# Mutating a minibinder against an Enterococcus esterase domain

An arginine on one of the target's helices stands out at this site, with both acidic and hydrophobic side chains of the starting binder gathered around it. The target is an SGNH hydrolase-type esterase domain-containing protein from Enterococcus, and the binder is a 65-residue minibinder that meets it with two helices.

Target sequence: MKKIVVIGDSIAAGMYQGAVSSILDDFITDELTGMGFPGYEVINLGRPKEGSPEVAARIEEAVAADADFVVINVGINDALNRPEQVATYKATMEAMVKKFDPEKVILMGLGVVDREKKPAADPAVLQLFNENLKAIALATGAKFIDMYHHEMVYPAPLEFISEDGLHPSKFGYHLYGGLIARDIKNKLIG

Starting binder sequence: SLENMPLLSPEEFRALLHRALDAIDEVPSIKDEKERARMYAEIERLAKYVVANVRKQRAADARRR

Predicted structure:
């Protein structure tokens, strides 16, 4: 069975219009199918409100999935609630990545947040967390997807963000799915 | 104008999106100032077209409800 495991917080879970959904899973598989790689199943282990300690505590669920690819998306709650603990965040995330063959791992960066809706979202903190995630990817061989950069280069970055200022819009989830699927395709064609 | 461009097929939109994704990934590594500026101009063009198509698709979806 061709498998992708997604683990993380509410964004990983496909939180959309106030509920957990399959929107991220569907964009990943639809994009892969469109690129000529049908037949992938997503095993989604996202859970709302979790930070890196909570996800790390259950990382063995993702290991047990025995997936061909692993998507890890967690850190927005860490950055919002514990911005001063970036070193602990880095150590926790690196330990999770090291549970897998690094060639399988896709480590998602933190995206844009609408500060009018989420005033605690400091772009400098988001970027500091992202710099640490990038460093983990470089050290381990995992892939870092720079979501902040991919959103900020657009003339209207808030098109990627839902009304709550944090969770992706439909277009935001399409961007996530497209980037993940492209990385998987690139890994497959080698 | 972008407002007058036809709605892309799913295949055409995927191709456009992936051209944008490739350019956006590449630009941070460009050292030459003139080359970097040219790439940012290309990214701006692609990104505007992507956003315009997203907005058209959203409007089309709303009418099909």
């Amino acid at each position: 069975m061709k498998k992708i495991v997604v683990i993380g917080d509410s964004i990983a879970a496909g939180m959309y219009q106030g509920a957990v959904s399959s929107i991220l899973d569907d964009f990943i598989t639809d994009e892969l199918t469109g690129m000529g790689f049908p037949g992938y199943e997503v095993i989604n282990l996202g859970r709302p409100k979790e930070g890196s300690p909570e996800v790390a505590a259950r990382i063995e669920e993702a290991v047990a999935a025995d997936a061909d690819f692993v998507v890890i998306n967690v850190g927005i709650n860490d950055a919002l609630n514990r911005p001063e603990q970036v070193a602990t965040y880095k150590a926790t995330m690196e330990a999770m990545v090291k549970k897998f063959d690094p060639e399988k791992v896709i480590l998602m960066g933190l995206g844009v947040v609408d500060r009018e809706k989420k005033p605690a979202a400091d772009p400098a903190v988001l970027q500091l967390f992202n710099e640490n995630l990038k460093a983990i990817a470089l050290a381990t061989g995992a892939k870092f997807i720079d979501m902040y950069h991919h959103e900020m280069v657009y003339p209207a970055p808030l098109e990627f963000i839902s009304e709550d200022g944090l969770h992706p819009s439909k277009f935001g989830y399409h961007l996530y799915g497209g980037l993940i699927a492209r990385d998987i395709k690139n890994k497959l064609i080698g | 104008s972008l407002e007058n461009m036809p709605l892309l097929s799913p295949e055409e939109f995927r191709a456009l999106l992936h051209r944008a994704l490739d350019a956006i990934d590449e630009v941070p590594s460009i050292k030459d100032e003139k080359e970097r500026a040219r790439m940012y101009a290309e990214i701006e063009r692609l990104a505007k077209y992507v956003v315009a198509n997203v907005r058209k698709q959203r409007a089309a979806d709303a009418r099909r409800r």

Every structure and binding outcome here is computed, and none has been measured.

## 1. L21D, A47L and V50Y

Binder Leu21 rests against target His150, Leu179 and Arg182. Binder Ala47 and Val50 lie on target Tyr154, with Val50 also reaching Phe171. What do L21D, A47L and V50Y do together?

Result: Predicted binding is much weaker, and the mutant cannot be placed reliably on the target. A charge in a hydrophobic patch and crowding around Tyr154 are both plausible causes, but they cannot be separated.

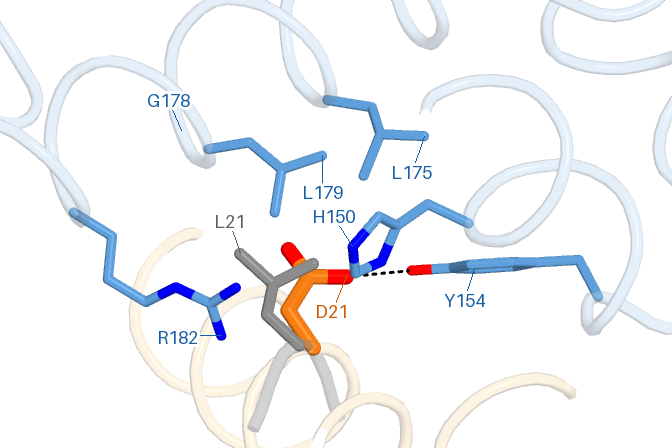
L21D near target His150, Leu179 and Arg182, with the old side chain in gray, the new one in orange and target residues in blue. Throughout, dashed lines are the polar contacts of just the one model drawn; only those that persist from model to model count as bonds in the text.

## 2. P10E

Pro10, in the binder's first helix, has no lasting contact with the target. How does P10E fare?

Result: The mutant is predicted to bind more tightly and becomes the best design so far. Glu10 forms a salt bridge with target Lys170 and a hydrogen bond to His174, which probably explains the gain. Nearby contacts shift too: binder Leu17 now meets target Leu175, while binder Arg14 gains target His174 and loses its salt bridge to Glu31.

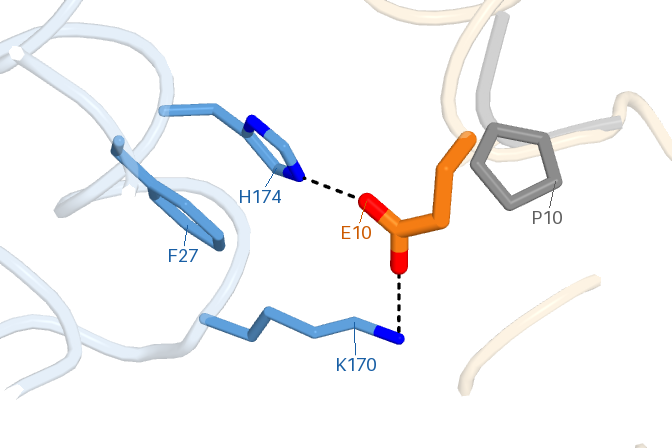
P10E beside target Lys170 and His174, with the old binder laid onto the new pose.

## 3. M39T

Met39, in the binder's second helix, makes no consistent target contact. What follows from M39T?

Result: The mutation is predicted to be very harmful. Thr39 does not engage the target either, so contacts do not explain this. Threonine, branched close to the backbone, may suit the helix less well.

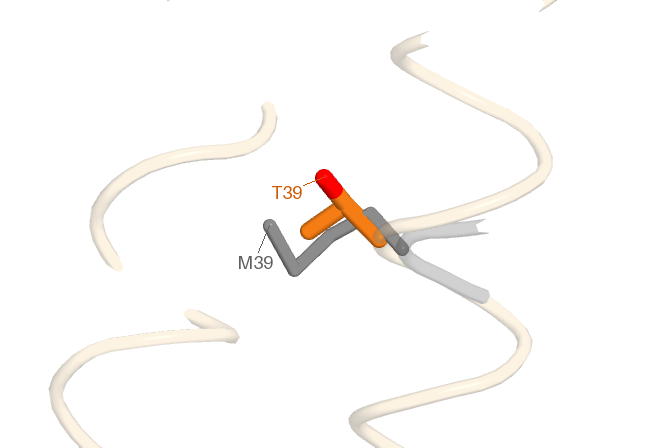
M39T, with no target residue close enough to be drawn.

## 4. D22Y, V51M and R55I

Binder Asp22 forms a salt bridge with target Arg182, as binder Arg55 does with target Glu159. Binder Val51 sits against target Tyr154 and Pro155. What happens with D22Y, V51M and R55I?

Result: The combination is predicted to weaken binding greatly. Met51 extends its reach to target Ala156, Glu159 and Phe160, but Tyr22 only grazes Arg182, and Ile55 touches Glu159 without pairing with its charge. Binder His18 also loses Arg182. The lost salt bridges probably outweigh the added packing.

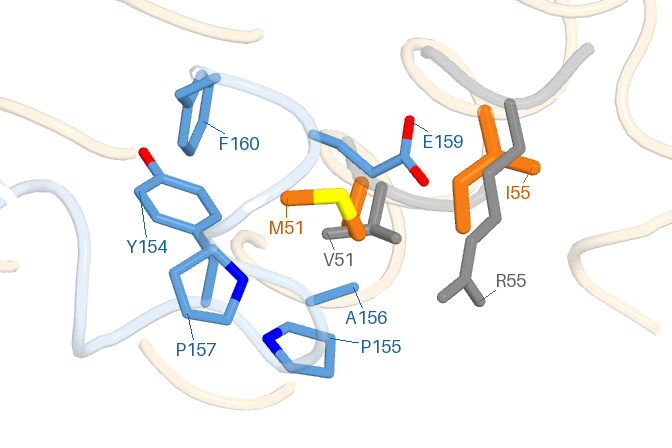
V51M and R55I near target Tyr154, Pro155, Glu159 and Phe160.

## 5. H18N, L21K and I24E

Binder His18 hydrogen-bonds to target Glu31 and Arg182. Further along the same helix, Leu21 contacts target Leu179 and Arg182, and Ile24 contacts target Val153. What is the effect of H18N, L21K and I24E?

Result: This mutant is predicted to bind far more weakly. Asn18 just brushes Glu31, Lys21 keeps only Leu179, and Glu24 leaves Val153 to hydrogen-bond with target His149. Putting charges at hydrophobic positions is a likely cause, though no mutation is tested alone.

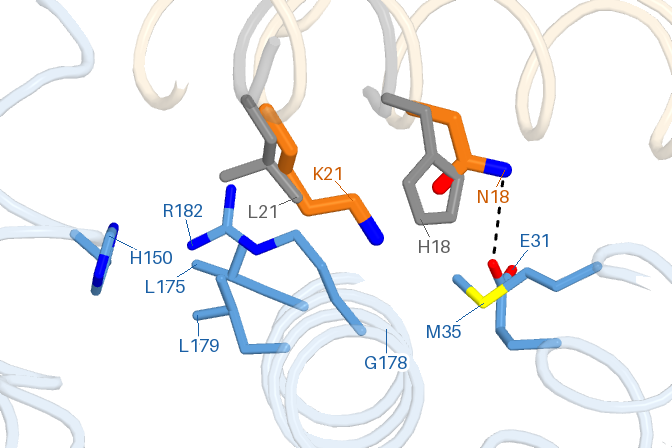
L21K and H18N near target Glu31, Leu179 and Arg182.

## 6. H18F, I43Y and K48T

Binder His18 links target Glu31 and Arg182, while binder Ile43 and Lys48 lightly touch target Val153 and Pro155, respectively. How do H18F, I43Y and K48T change the prediction?

Result: Predicted binding is weaker. Phe18 lies against target Gly178, Leu179 and Arg182 without histidine's hydrogen bonds. Tyr43 hydrogen-bonds to the backbone of Val153, and Thr48 makes no lasting contact. Binder Leu21 and Asp25 both lose Arg182, so disruption around that arginine may cost more than the tyrosine adds.

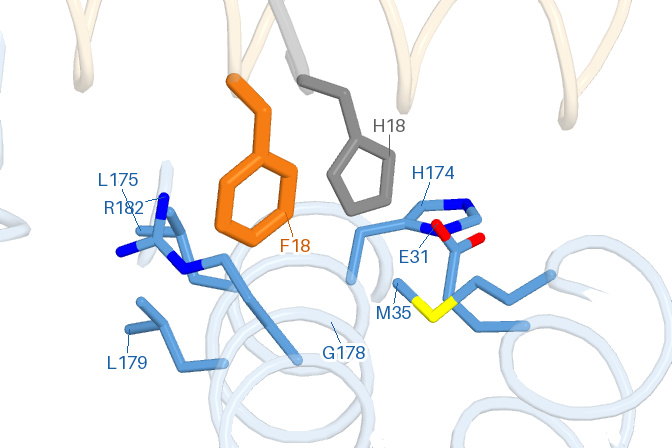
H18F among target Glu31, Gly178, Leu179 and Arg182.

## 7. F13W

Binder Phe13 nestles against target Phe171 and His174. What does the larger ring of F13W do?

Result: It is predicted to weaken binding sharply. Trp13 hydrogen-bonds to His174 but gives up Phe171, and binder Glu10 loses its bonds to target Lys170 and His174. Tryptophan may be too bulky to fit without disturbing its neighbours.

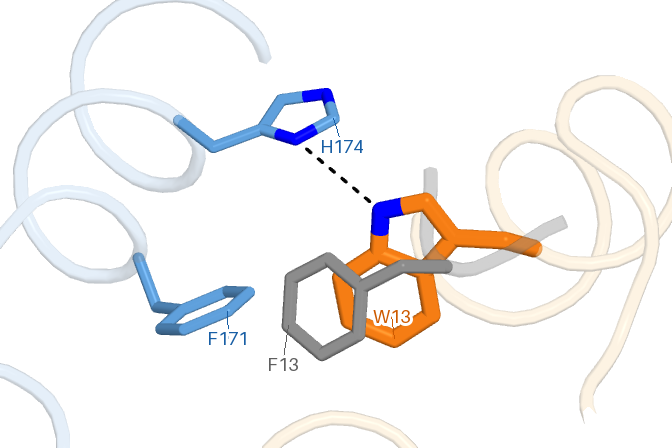
F13W beside target Phe171 and His174.

## 8. R58V

Binder Arg58 forms a salt bridge with target Glu159, hydrogen-bonds to its backbone and leans on target Phe171. How does R58V fare?

Result: Predicted binding is far weaker, with no dependable bound arrangement. Valine is short and nonpolar, so it presumably cannot replace arginine's reach, charge or hydrogen bonding.

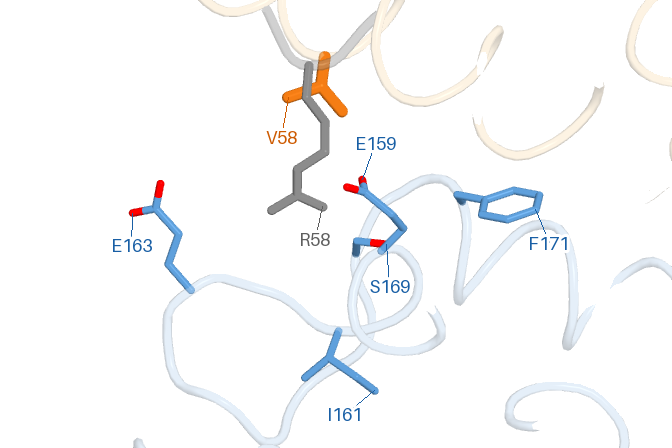
R58V near target Glu159 and Phe171.

## 9. D22Q

Binder Asp22 pairs with the positive charge of target Arg182. What happens when D22Q puts a neutral, polar side chain there?

Result: The change is predicted to be very harmful. Gln22 finds no stable partner, and binder His18 loses target Gly178 and Arg182. The salt bridge may therefore also hold the arginine in place for neighbouring contacts.

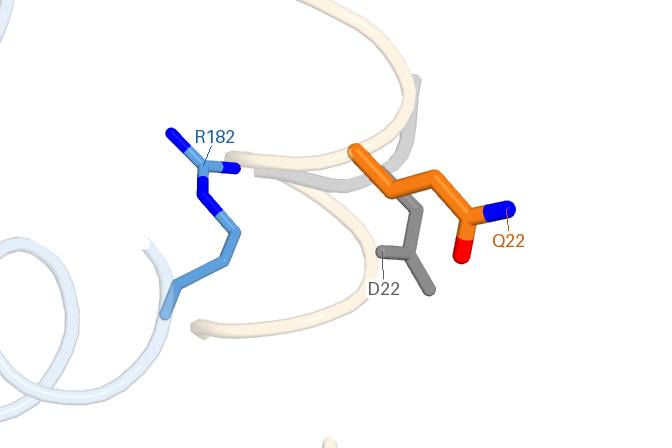
D22Q beside target Arg182.

## 10. L7R, L8K and H18N

Binder Leu7, in a loop, and Leu8, at the start of the first helix, have no regular target partners. Binder His18 both touches and hydrogen-bonds to target Glu31 and Arg182. What comes of L7R, L8K and H18N?

Result: Predicted binding is stronger, and this mutant, which retains P10E, becomes the best design so far. Asn18 keeps the hydrogen bonds and adds a backbone hydrogen bond with Arg182, while binder Arg14 regains its salt bridge to target Glu31. Lys8 makes no lasting contact, and Arg7 sits near the like charge of target Lys170.

The polar network around Asn18 may help, as may replacing leucines outside the interface, but no single mutation can take the credit. H18N also appears in mutant 5, where different companions bring the opposite outcome.

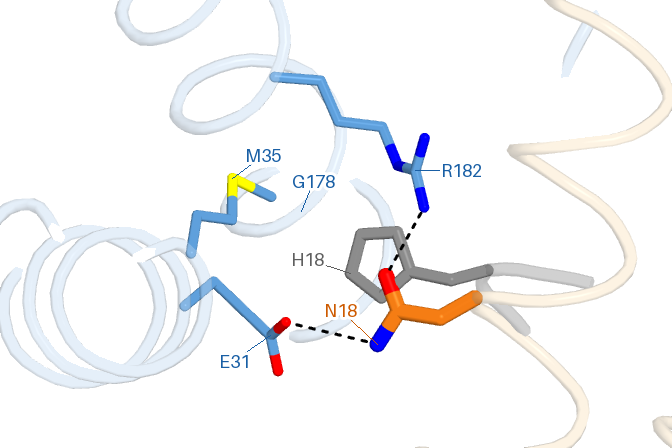
H18N near target Glu31 and Arg182.

## 11. D22T

In the best design so far, binder Asp22 still forms its salt bridge with target Arg182. What is the effect of D22T?

Result: The mutant is predicted to bind much more weakly, and its position on the target is uncertain. Threonine, like glutamine, is polar but uncharged, which suggests that the negative charge is what matters here.

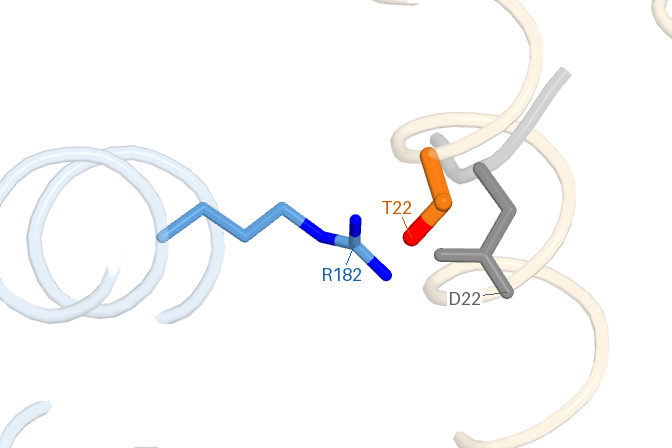
D22T beside target Arg182, with the mutant laid onto the earlier design's pose.

## 12. Q57Y

Gln57, late in the binder's second helix, rests on target Phe171. What does the aromatic ring of Q57Y bring?

Result: The mutation is predicted to weaken binding greatly. No trustworthy complex emerges, so there are no new contacts to interpret. A rigid ring may fit this spot less readily than flexible glutamine.

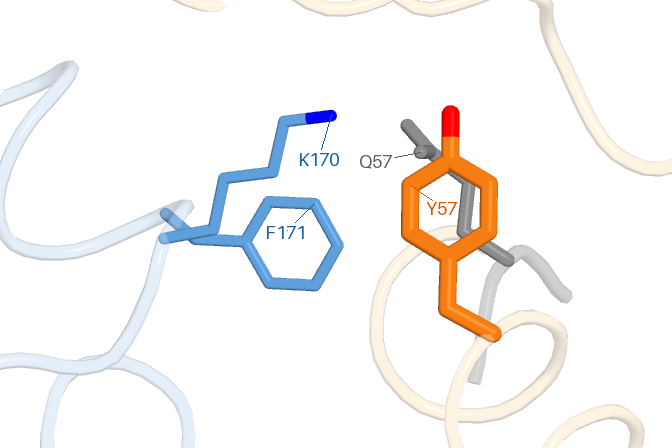
Q57Y near target Lys170 and Phe171.

## 13. V54I

Binder Val54 touches target Glu159 and Phe171. How does the extra carbon of V54I affect the design?

Result: It is predicted to be harmless, leaving binding about the same, and is not carried forward. Ile54 meets the same residues, suggesting room for a slightly larger side chain but little to gain from it.

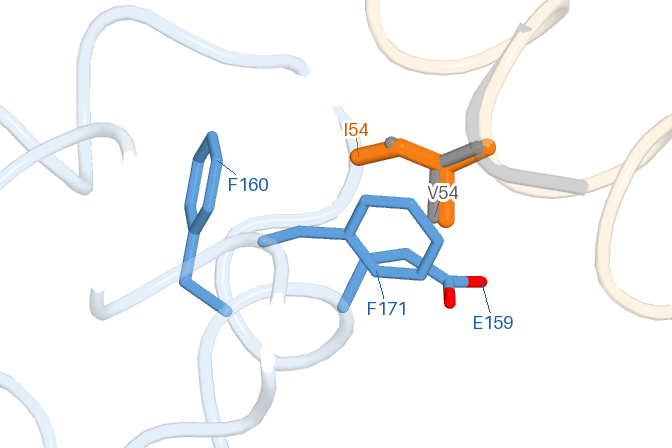
V54I beside target Glu159, Phe160 and Phe171.

## 14. D25E

Binder Asp25 makes a salt bridge to target Arg182. What happens when D25E lengthens the side chain and keeps its charge?

Result: Predicted binding is much weaker. Glu25 retains the salt bridge and adds a hydrogen bond to target Asn186. However, binder Leu17 loses target Leu175, and binder Asn18 loses its backbone hydrogen bond with Arg182. The longer acid may shift the helix, though the contacts only partly explain so large an effect.

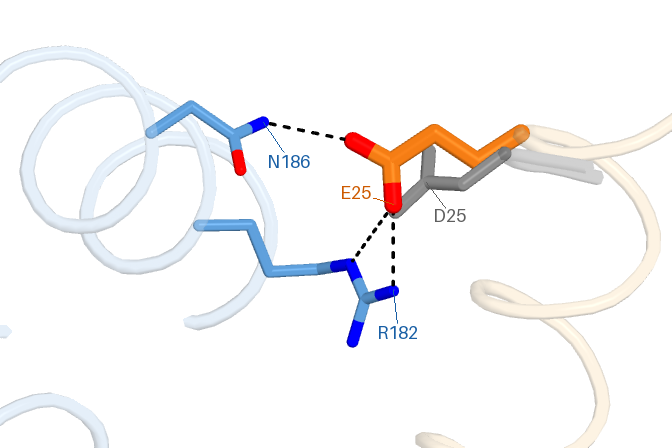
D25E near target Arg182 and Asn186.

## 15. Q57F

Binder Gln57 lies against target Phe171. How does Q57F, which supplies a ring without a hydroxyl, fare?

Result: This mutant is predicted to bind more weakly. Phe57 still contacts Phe171 but gains no new partner, and binder Arg7 is no longer close to target Lys170. These contacts offer no clear cause, although the tyrosine and phenylalanine outcomes together suggest that rings suit this position poorly.

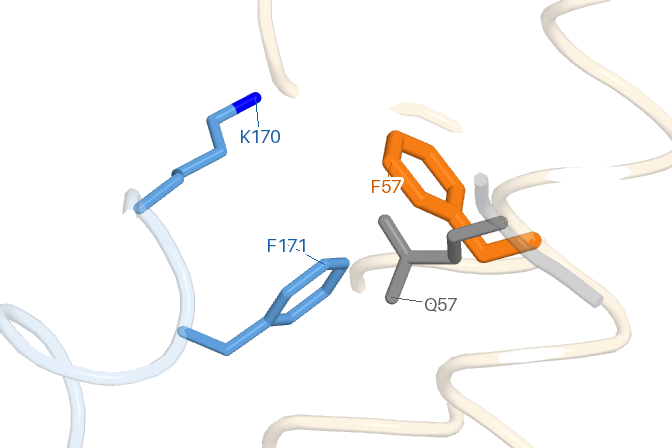
Q57F near target Lys170 and Phe171.

## 16. A20H, I24E and Q57Y

Binder Ala20 skims target Tyr154, binder Ile24 contacts target Val153, and binder Gln57 meets target Phe171. What do A20H, I24E and Q57Y do together?

Result: They are predicted to be very harmful. His20 hydrogen-bonds to Tyr154 and Glu24 to target His150, while Tyr57 has no lasting contact. Despite new contacts near the binder's N-terminus, its positions 24 and 47 lose target Val153, and its Asp25 loses the salt bridge to target Arg182. The gains apparently cannot offset these losses, and Q57Y is already unfavorable alone.

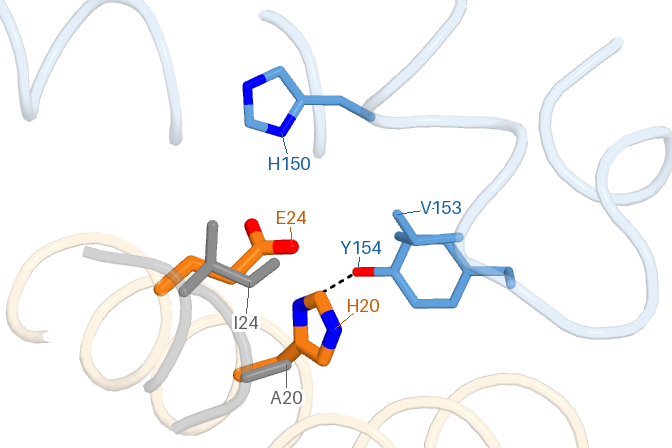
I24E and A20H near target His150, Val153 and Tyr154.

## The final design

Mutant 10 is the best overall. It carries L7R, L8K, P10E and H18N, has a confidently modelled interface, and is predicted to bind much more tightly than the starting design.

Final binder sequence: SLENMPRKSEEEFRALLNRALDAIDEVPSIKDEKERARMYAEIERLAKYVVANVRKQRAADARRR

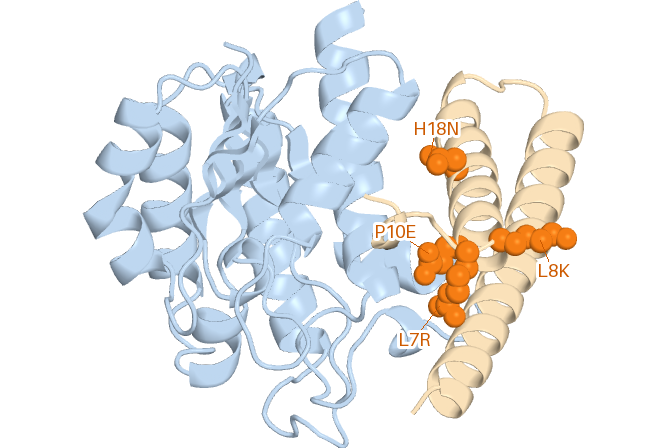
The whole final complex, with the target in pale blue, the binder in pale orange and side chains that differ from the start as orange spheres.

## What this target wants from a binder

Around target Arg182, the predictions favor aspartates at binder positions 22 and 25, with a hydrogen-bonding residue such as asparagine at 18 that also reaches target Glu31. Earlier in that helix, they favor Glu10 opposite target Lys170, and binder Arg14 pairs with target Glu31.

Hydrophobic side chains carry the middle of the modelled interface. Binder Phe13, Leu17 and Leu21 cover target Phe171, His174, Leu175 and Leu179, while binder Ile24, Ala47, Val50 and Val51 cover target Val153 to Pro155. Binder Arg55 and Arg58 supply positive charge for target Glu159. Valine or isoleucine serves at binder position 54, and glutamine is preferred at 57.

The predictions argue against giving the binder a neutral residue at 22, a longer acid at 25, tryptophan at 13, an aromatic ring at 57, valine at 58, or threonine at 39, even though that position lies outside the interface. Charges at 21 and 24 also look unfavorable, although they appear only alongside other mutations.